# Designing a nanobody against YtxJ

A tyrosine projects from a helix of YtxJ, a bacillithiol system redox-active protein from an Acidobacteriota bacterium. Around it lie the leucines, valines and histidines of the site considered here. All structures and binding outcomes below come from computation, not measurement.

Target: MVHRVSNTIVTLLQGPSELMVLDSAEVLEDAIATSEERLVLLFKHSVTCGTSAQAYDELLGHLSTGQHTTQYVIVTVQTHRDLSDAVAARFKVRHETPQTLLIHKGQVVWEASHFSVTAETIKSAIDRYAPNRSMA

Starting nanobody: QVQLVETGGGLVQPGGSLRLSCTASGFNLGFYAMTWYRQAPGKQRELVAVINASGNKTNYTDSVRGRFTISRDNTKNMVYLQMNSLKPEDTAVYYCNVLFFPSWGQGTQVTVSS

Predicted structure:
């Protein structure tokens, strides 16, 4: 059985240890550098928007499903609009909230916005674009 | 402008109780799972308790389980932390937040000493 609802009990116990808060240009540059070796998923969040809260909950549900090699990053537009704008400019994508960007080797390889941001679509995208590991 | 506000801290003796309150200006807490954190001097901020958006699921770090109760009243845009059987180890500044929200309120000081 798969639990895909907002289960904060699972989140607290498991901890989304790979979710980073984008609060500086340095964090953004570190995430871009990380994308050279593993996937980075960047979530644009609006705390005042119910659709974005639902997508946030879907992301937390996804994070609770086990170990992830993907690095996860969240930017909140109410507190860091300049960084949200920098993301849109850097990757040449239209700003949306909620929005997920899957980044590999400095490029967005997959995007979902609004109601398309679900635990299932996130998992499917990560599975599709995950680097193939052939040696240690 | 979005802001979190914590109140209800104070000085209490070991074994005492306090009730902390959390509200937000600029957004509706009812959309979110809410957390209480604490930070003792010289230590990293740690999670204490979490409550889901509807208020029917909660969890706690082991050191407070059975002594602290998180609750919420979404009609008042409020989240609470009832702290019972307080110990000196509970001394900290307490903060509420949405998980991974980058801005913090000023927090509220809880001091447990004899």
């Amino acid at each position: 059985m798969v639990h895909r609802v907002s289960n904060t009990i699972v989140t607290l116990l498991q901890g989304p240890s790979e979710l980073m808060v984008l609060d500086s240009a340095e964090v953004l540059e570190d995430a871009i550098a990380t994308s050279e070796e593993r996937l980075v998923l960047l979530f644009k969040h609006s705390v005042t928007c119910g659709t974005s809260a639902q997508a946030y909950d879907e992301l937390l549900g996804h994070l609770s499903t086990g170990q992830h090699t993907t690095q996860y990053v969240i930017v909140t537009v109410q507190t860091h609009r300049d960084l949200s704008d920098a993301v849109a400019a850097r990757f040449k994508v239209r700003h949306e909230t909620p929005q997920t960007l899957l980044i590999h080797k400095g490029q967005v390889v997959w995007e979902a916005s609004h109601f398309s941001v679900t635990a299932e679509t996130i998992k499917s995208a990560i599975d599709r674009y995950a680097p193939n590991r052939s040696m240690a | 402008q979005v802001q979190l506000v914590e109140t209800g801290g104070g000085l209490v003796q070991p074994g005492g109780s306090l009730r902390l309150s959390c509200t937000a200006s600029g957004f509706n807490l009812g959309f979110y799972a809410m957390t209480w954190y604490r930070q003792a001097p010289g230590k990293q901020r740690e999670l204490v308790a979490v409550i889901n958006a509807s208020g029917n699921k909660t969890n706690y770090t082991d050191s407070v389980r059975g002594r602290f109760t998180i609750s919420r009243d979404n009609t008042k845009n409020m989240v609470y932390l009832q702290m019972n059987s307080l110990k000196p180890e509970d001394t900290a500044v307490y903060y509420c937040n949405v998980l991974f929200f980058p801005s913090w309120g000023q927090g509220t000081q809880v001091t447990v000493s004899s």

Numbering runs sequentially along each chain, not by an antibody scheme. Each design changes the incumbent, the best nanobody so far, and is compared with it.

## The binding loops and the target's helices

The first design combines F27V, V50P, N59K and F101R. In the starting nanobody, F27 rests on target V47 and T48, N59 on L13, and F101 on V47, T76 and T79, while V50 has no steady partner. The modelled interaction gets weaker, and no reliable pose emerges. Putting charges against largely nonpolar surfaces may be part of the cost.

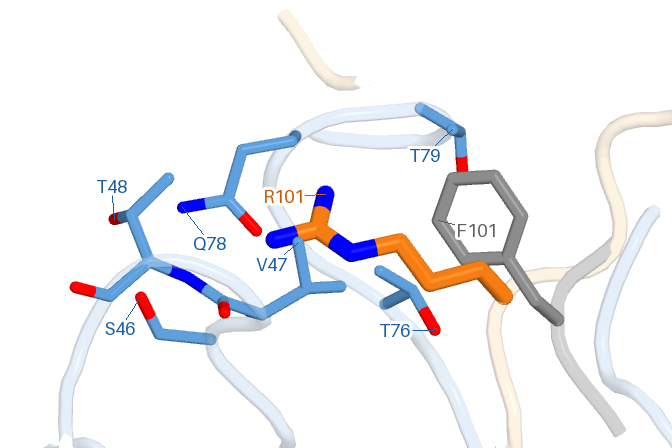
F101R overlaid on the earlier pose near target V47, T76 and T79, with the old side chain gray, the new one orange and target residues blue. Each close-up shows one of several predicted models, with close polar atoms joined by dashes; a bond that most other predictions lack is treated as absent in the text.

Next come F31L in CDR1, where the ring lies on target G50 and A53, and N59Y in CDR2, beside target L13. The modelled interaction becomes much stronger, and this design is the new incumbent. L31 keeps the contact with target A53, and Y59 meets V10. The pose shifts, taking binder K57 off target I9 and bringing binder L99 onto I9 and L13. Better hydrophobic packing along this helix is a plausible cause, though neither change can be credited alone.

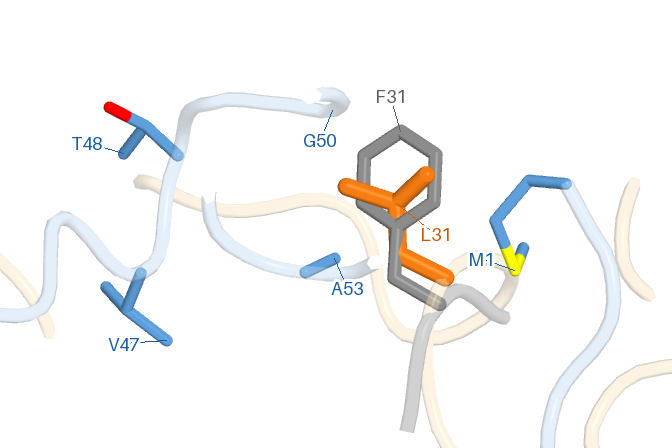
F31L beside target G50 and A53.

F27Y adds a hydroxyl to the ring on target V47 and T48, and N28I replaces a residue with no steady contact. The modelled interaction weakens sharply. Y27 retains V47, but I28 only grazes the target loop. As the pose moves, binder Y59 and L99 lose their packing on target V10, I9 and L13, which probably explains the decline.

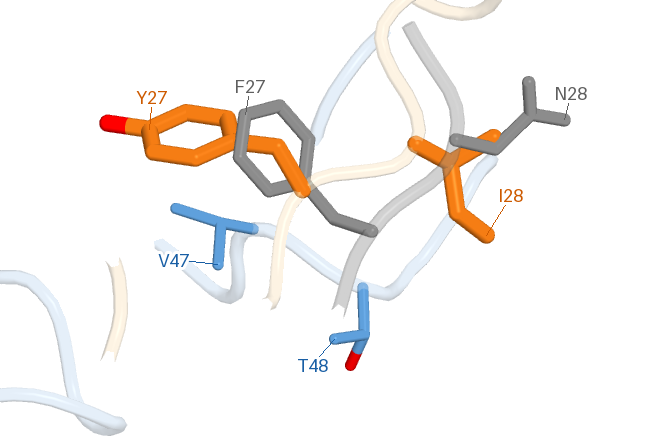
F27Y and N28I beside target V47 and T48.

## The surface around target H45 and Y56

Binder Y32 hydrogen-bonds to target H45 and the V47 backbone, and packs on both residues as well as A53 and Y56. Y32I is tried with L31R, V50I and F100Y, whose original residues touch target A53, I9 and the L19/V21/L60 patch, respectively. The modelled interaction is far weaker, with no dependable pose. Isoleucine cannot supply tyrosine's side-chain hydrogen bonds, one of several possible causes.

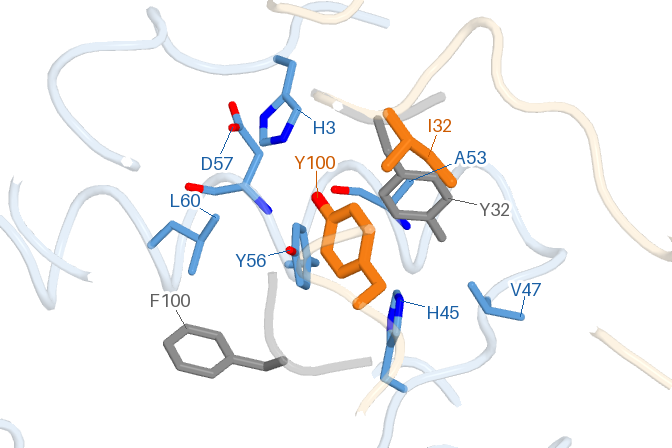
F100Y and Y32I overlaid on the earlier pose near target H45, Y56 and L60.

The following design makes the binder changes L31Y, A53L, Y59H and V98A. L31 sits on target A53, Y59 on V10 and V98 lightly on Y56; the binder's own A53 has no steady partner. A much weaker modelled interaction results, without a settled pose. Replacing both residues gained earlier may undo their fit.

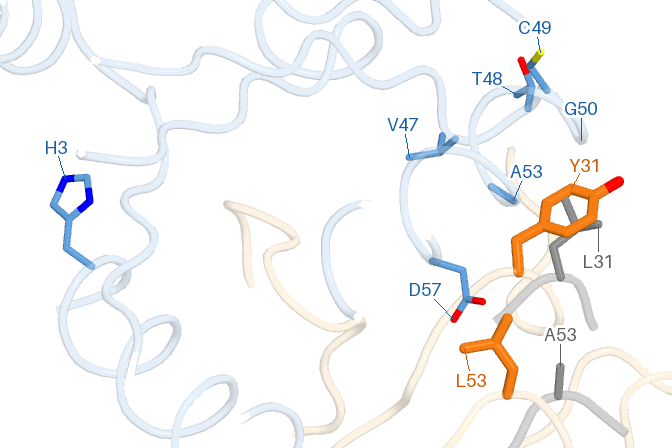
Binder changes L31Y and A53L near target G50 and A53.

Y59N restores the original asparagine where tyrosine packs on target V10, and S54G changes a residue without steady contact. The modelled interaction gets weaker. N59 still reaches V10, but the pose shifts and binder P102 leaves target T76. This suggests that the larger ring helps seat the nanobody, although the glycine could also matter.

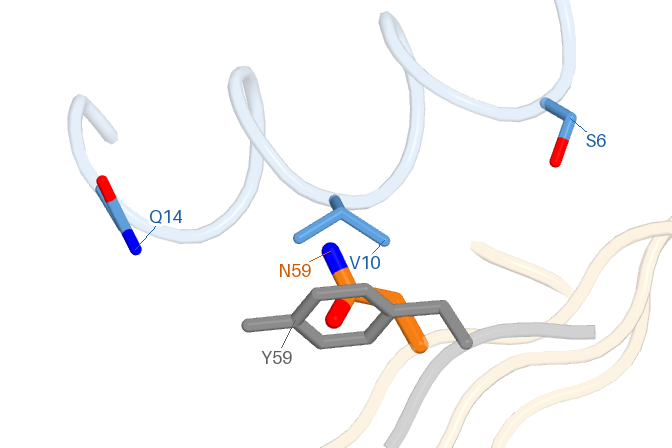
Y59N near target S6, V10 and Q14.

L31N and Y32I alter the CDR1 pair on target A53 and H45. They come with L99V and F101L in CDR3, where L99 packs on target I9, L12 and L13, and F101 on V47, T76 and T79. The modelled interaction is greatly weakened and the pose uncertain. Smaller side chains may leave gaps across the interface.

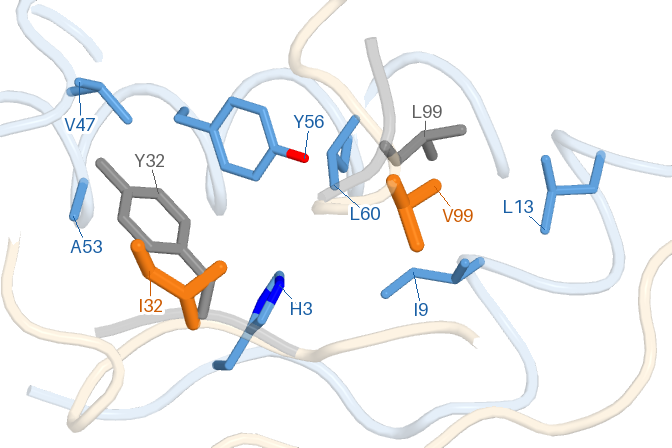
Y32I and L99V overlaid on the earlier pose near target I9, L13 and Y56.

Y32L replaces the tyrosine bonded to target H45, while S103H changes a serine that just brushes T79. Here the modelled interaction gets much weaker, and no trustworthy pose is found. Leucine offers hydrophobic bulk, but the site may need a ring or a polar tip.

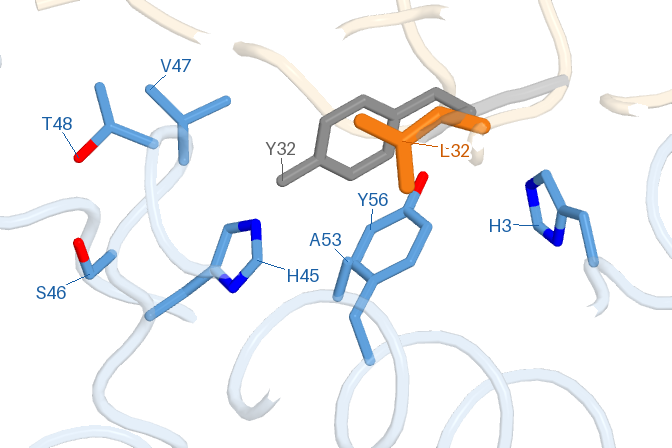
Y32L overlaid on the earlier pose near target H45, V47 and Y56.

Y32F removes only the hydroxyl from the residue facing target H45, and L31F restores the starting ring beside target A53. The modelled interaction weakens greatly, leaving the pose unresolved. Since the starting design docks with F31, the missing hydroxyl is the likelier cause.

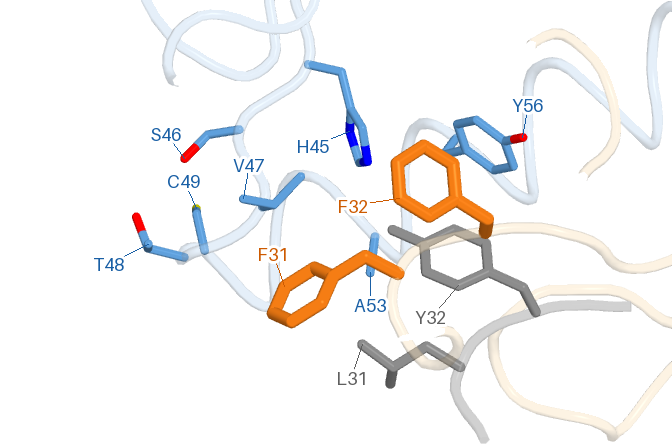
Y32F and L31F near target H45, A53 and Y56.

L99Y enlarges the leucine that packs on target I9, L12 and L13 and forms a backbone hydrogen bond to Y56. Accompanying it are binder G30F, A53T and T58S, all at positions without steady contacts. The result is a far weaker modelled interaction and no reliable pose. Tyrosine may crowd the helix, or the loss of glycine may strain CDR1.

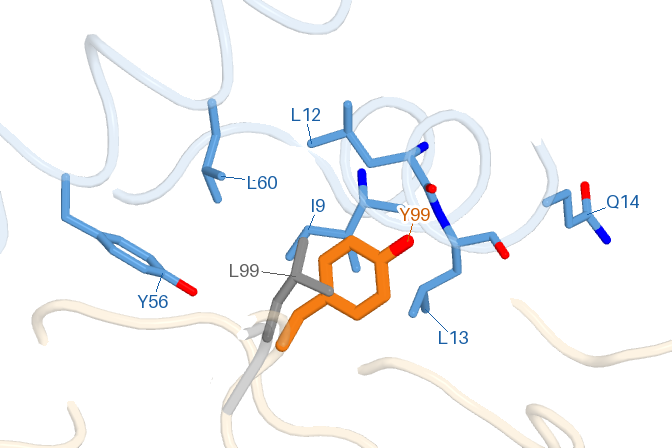
L99Y overlaid on the earlier pose near target I9, L12 and L13.

## CDR1 and the target loop at V47

G26A and F27V alter residues that graze target T48 and pack on V47 and T48, respectively. The same design carries Y32Q, opposite target H45, and Y59L, opposite V10. The modelled interaction is much weaker, with no convincing pose. Glutamine can hydrogen-bond, but this design gives up aromatic surfaces that probably support packing.

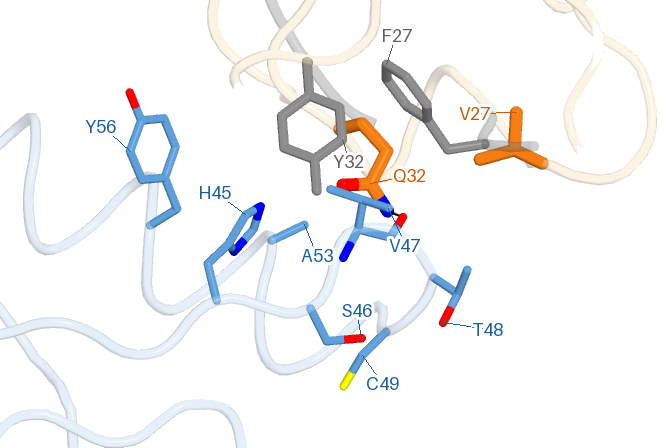
Y32Q and F27V near target H45, V47 and T48.

L29S and G30S put serines at positions with no steady target contact, while Y32F and Y59N change the tyrosines on target H45 and V10. The modelled interaction loses much of its strength, and the pose is indeterminate. The lost hydroxyl at 32 is again a suspect, though the serines could also reshape CDR1.

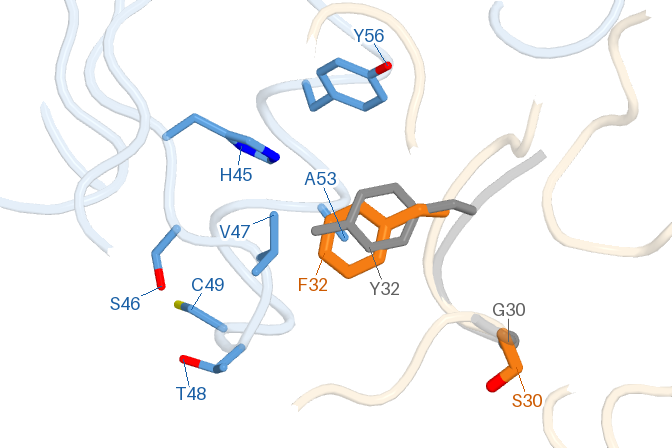
Y32F and G30S near target H45, V47 and C49.

F27Y and N28I return, now with L29F and S103T. Of the original residues, F27 packs on target V47 and T48, S103 skims T79, and the others lack steady partners. The modelled interaction gets stronger, making this the incumbent. Y27 holds V47, while I28 packs on T48 and C49 and forms a backbone-to-backbone hydrogen bond with V47. Binder Y32 releases V47, and binder V2 leaves target Q78.

F29 still has no steady contact and T103 barely reaches T79, so contacts do not explain why the pair fares better in their company. F29 may help shape the loop from within.

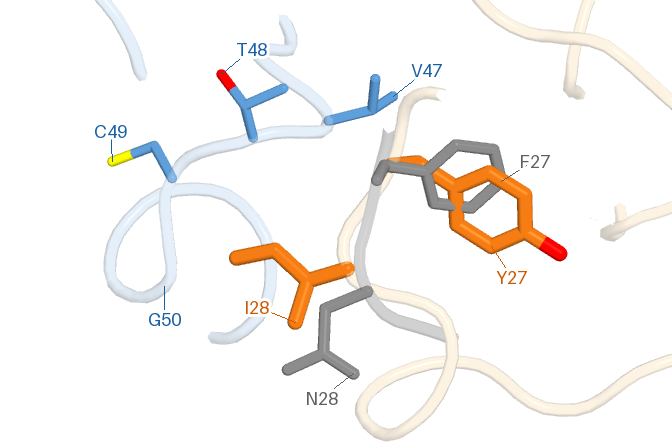
F27Y and N28I beside target V47, T48 and C49.

## CDR3 and its neighbors

Y27N and F101L replace rings on target V47. They are joined by Y59M, where tyrosine now hydrogen-bonds to target Q14 as well as touching V10, and L99Y, where leucine contacts I9, L12, L13 and L60. The modelled interaction becomes far weaker, and no stable placement is predicted. Lost ring packing and crowding at 99 are both plausible.

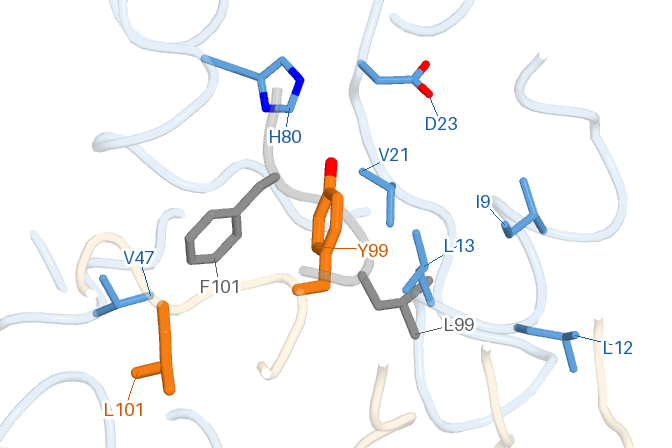
L99Y and F101L near target I9, L13 and V47.

Y32L changes the residue on target H45, A53 and Y56, while F101Y adds a hydroxyl beside target V47. A large weakening of the modelled interaction follows, without a credible pose. The bond to H45 may remain important even with I28 holding the neighboring loop.

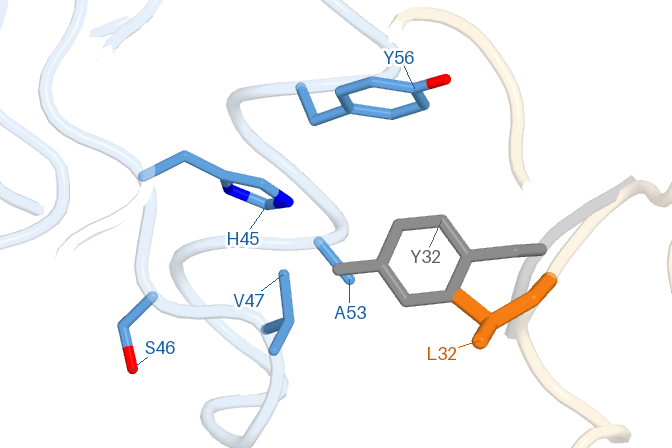
Y32L overlaid on the earlier pose near target H45, A53 and Y56.

Another design combines L31W, L99Y, F100P and F101Y. L31 touches target A53, L99 the I9 helix, F100 the L19/L60/I74 patch, and F101 touches V47. The modelled interaction gets much weaker, and the pose cannot be trusted. Proline removes a hydrophobic ring and constrains the backbone, while the larger residues may not fit.

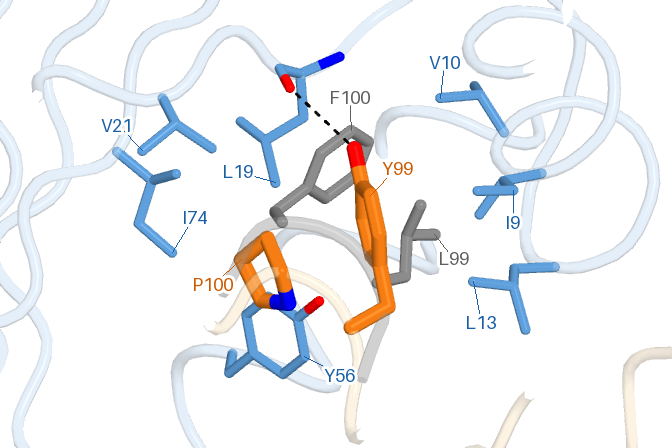
L99Y and F100P near target I9, L13, L19 and I74.

## The interface as a whole

The best design carries F27Y, N28I, L29F, F31L, N59Y and S103T. Its modelled interaction is far stronger than the starting one, though the predicted interface is only moderately confident.

Final nanobody: QVQLVETGGGLVQPGGSLRLSCTASGYIFGLYAMTWYRQAPGKQRELVAVINASGNKTYYTDSVRGRFTISRDNTKNMVYLQMNSLKPEDTAVYYCNVLFFPTWGQGTQVTVSS

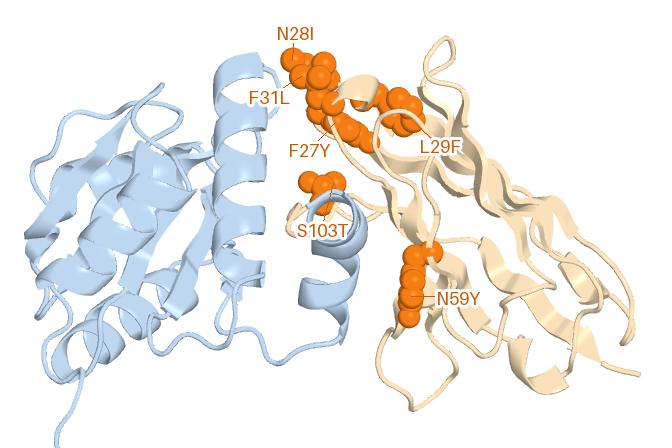
The final complex, with the target pale blue, the binder pale orange and side chains that differ from the start as orange spheres.

The predictions favor tyrosine at binder position 32, hydrogen-bonded to target H45 and packed against Y56. They favor leucine at 99 against the I9 helix, and tyrosine at 59 against V10 and Q14. Binder F100 covers target L19, L60 and I74, F101 meets V47, and P102 rests on T76, T79 and H80. In CDR1, the preferred combination is a ring at 27, isoleucine at 28 along the target loop, and leucine at 31 on target A53, with F29 and T103 also present.

The predictions argue against replacing Y32, even with phenylalanine, against valine or tyrosine at 99, and against removing the rings at 27 and 101. Because every change came with others, these are preferences inferred from combinations.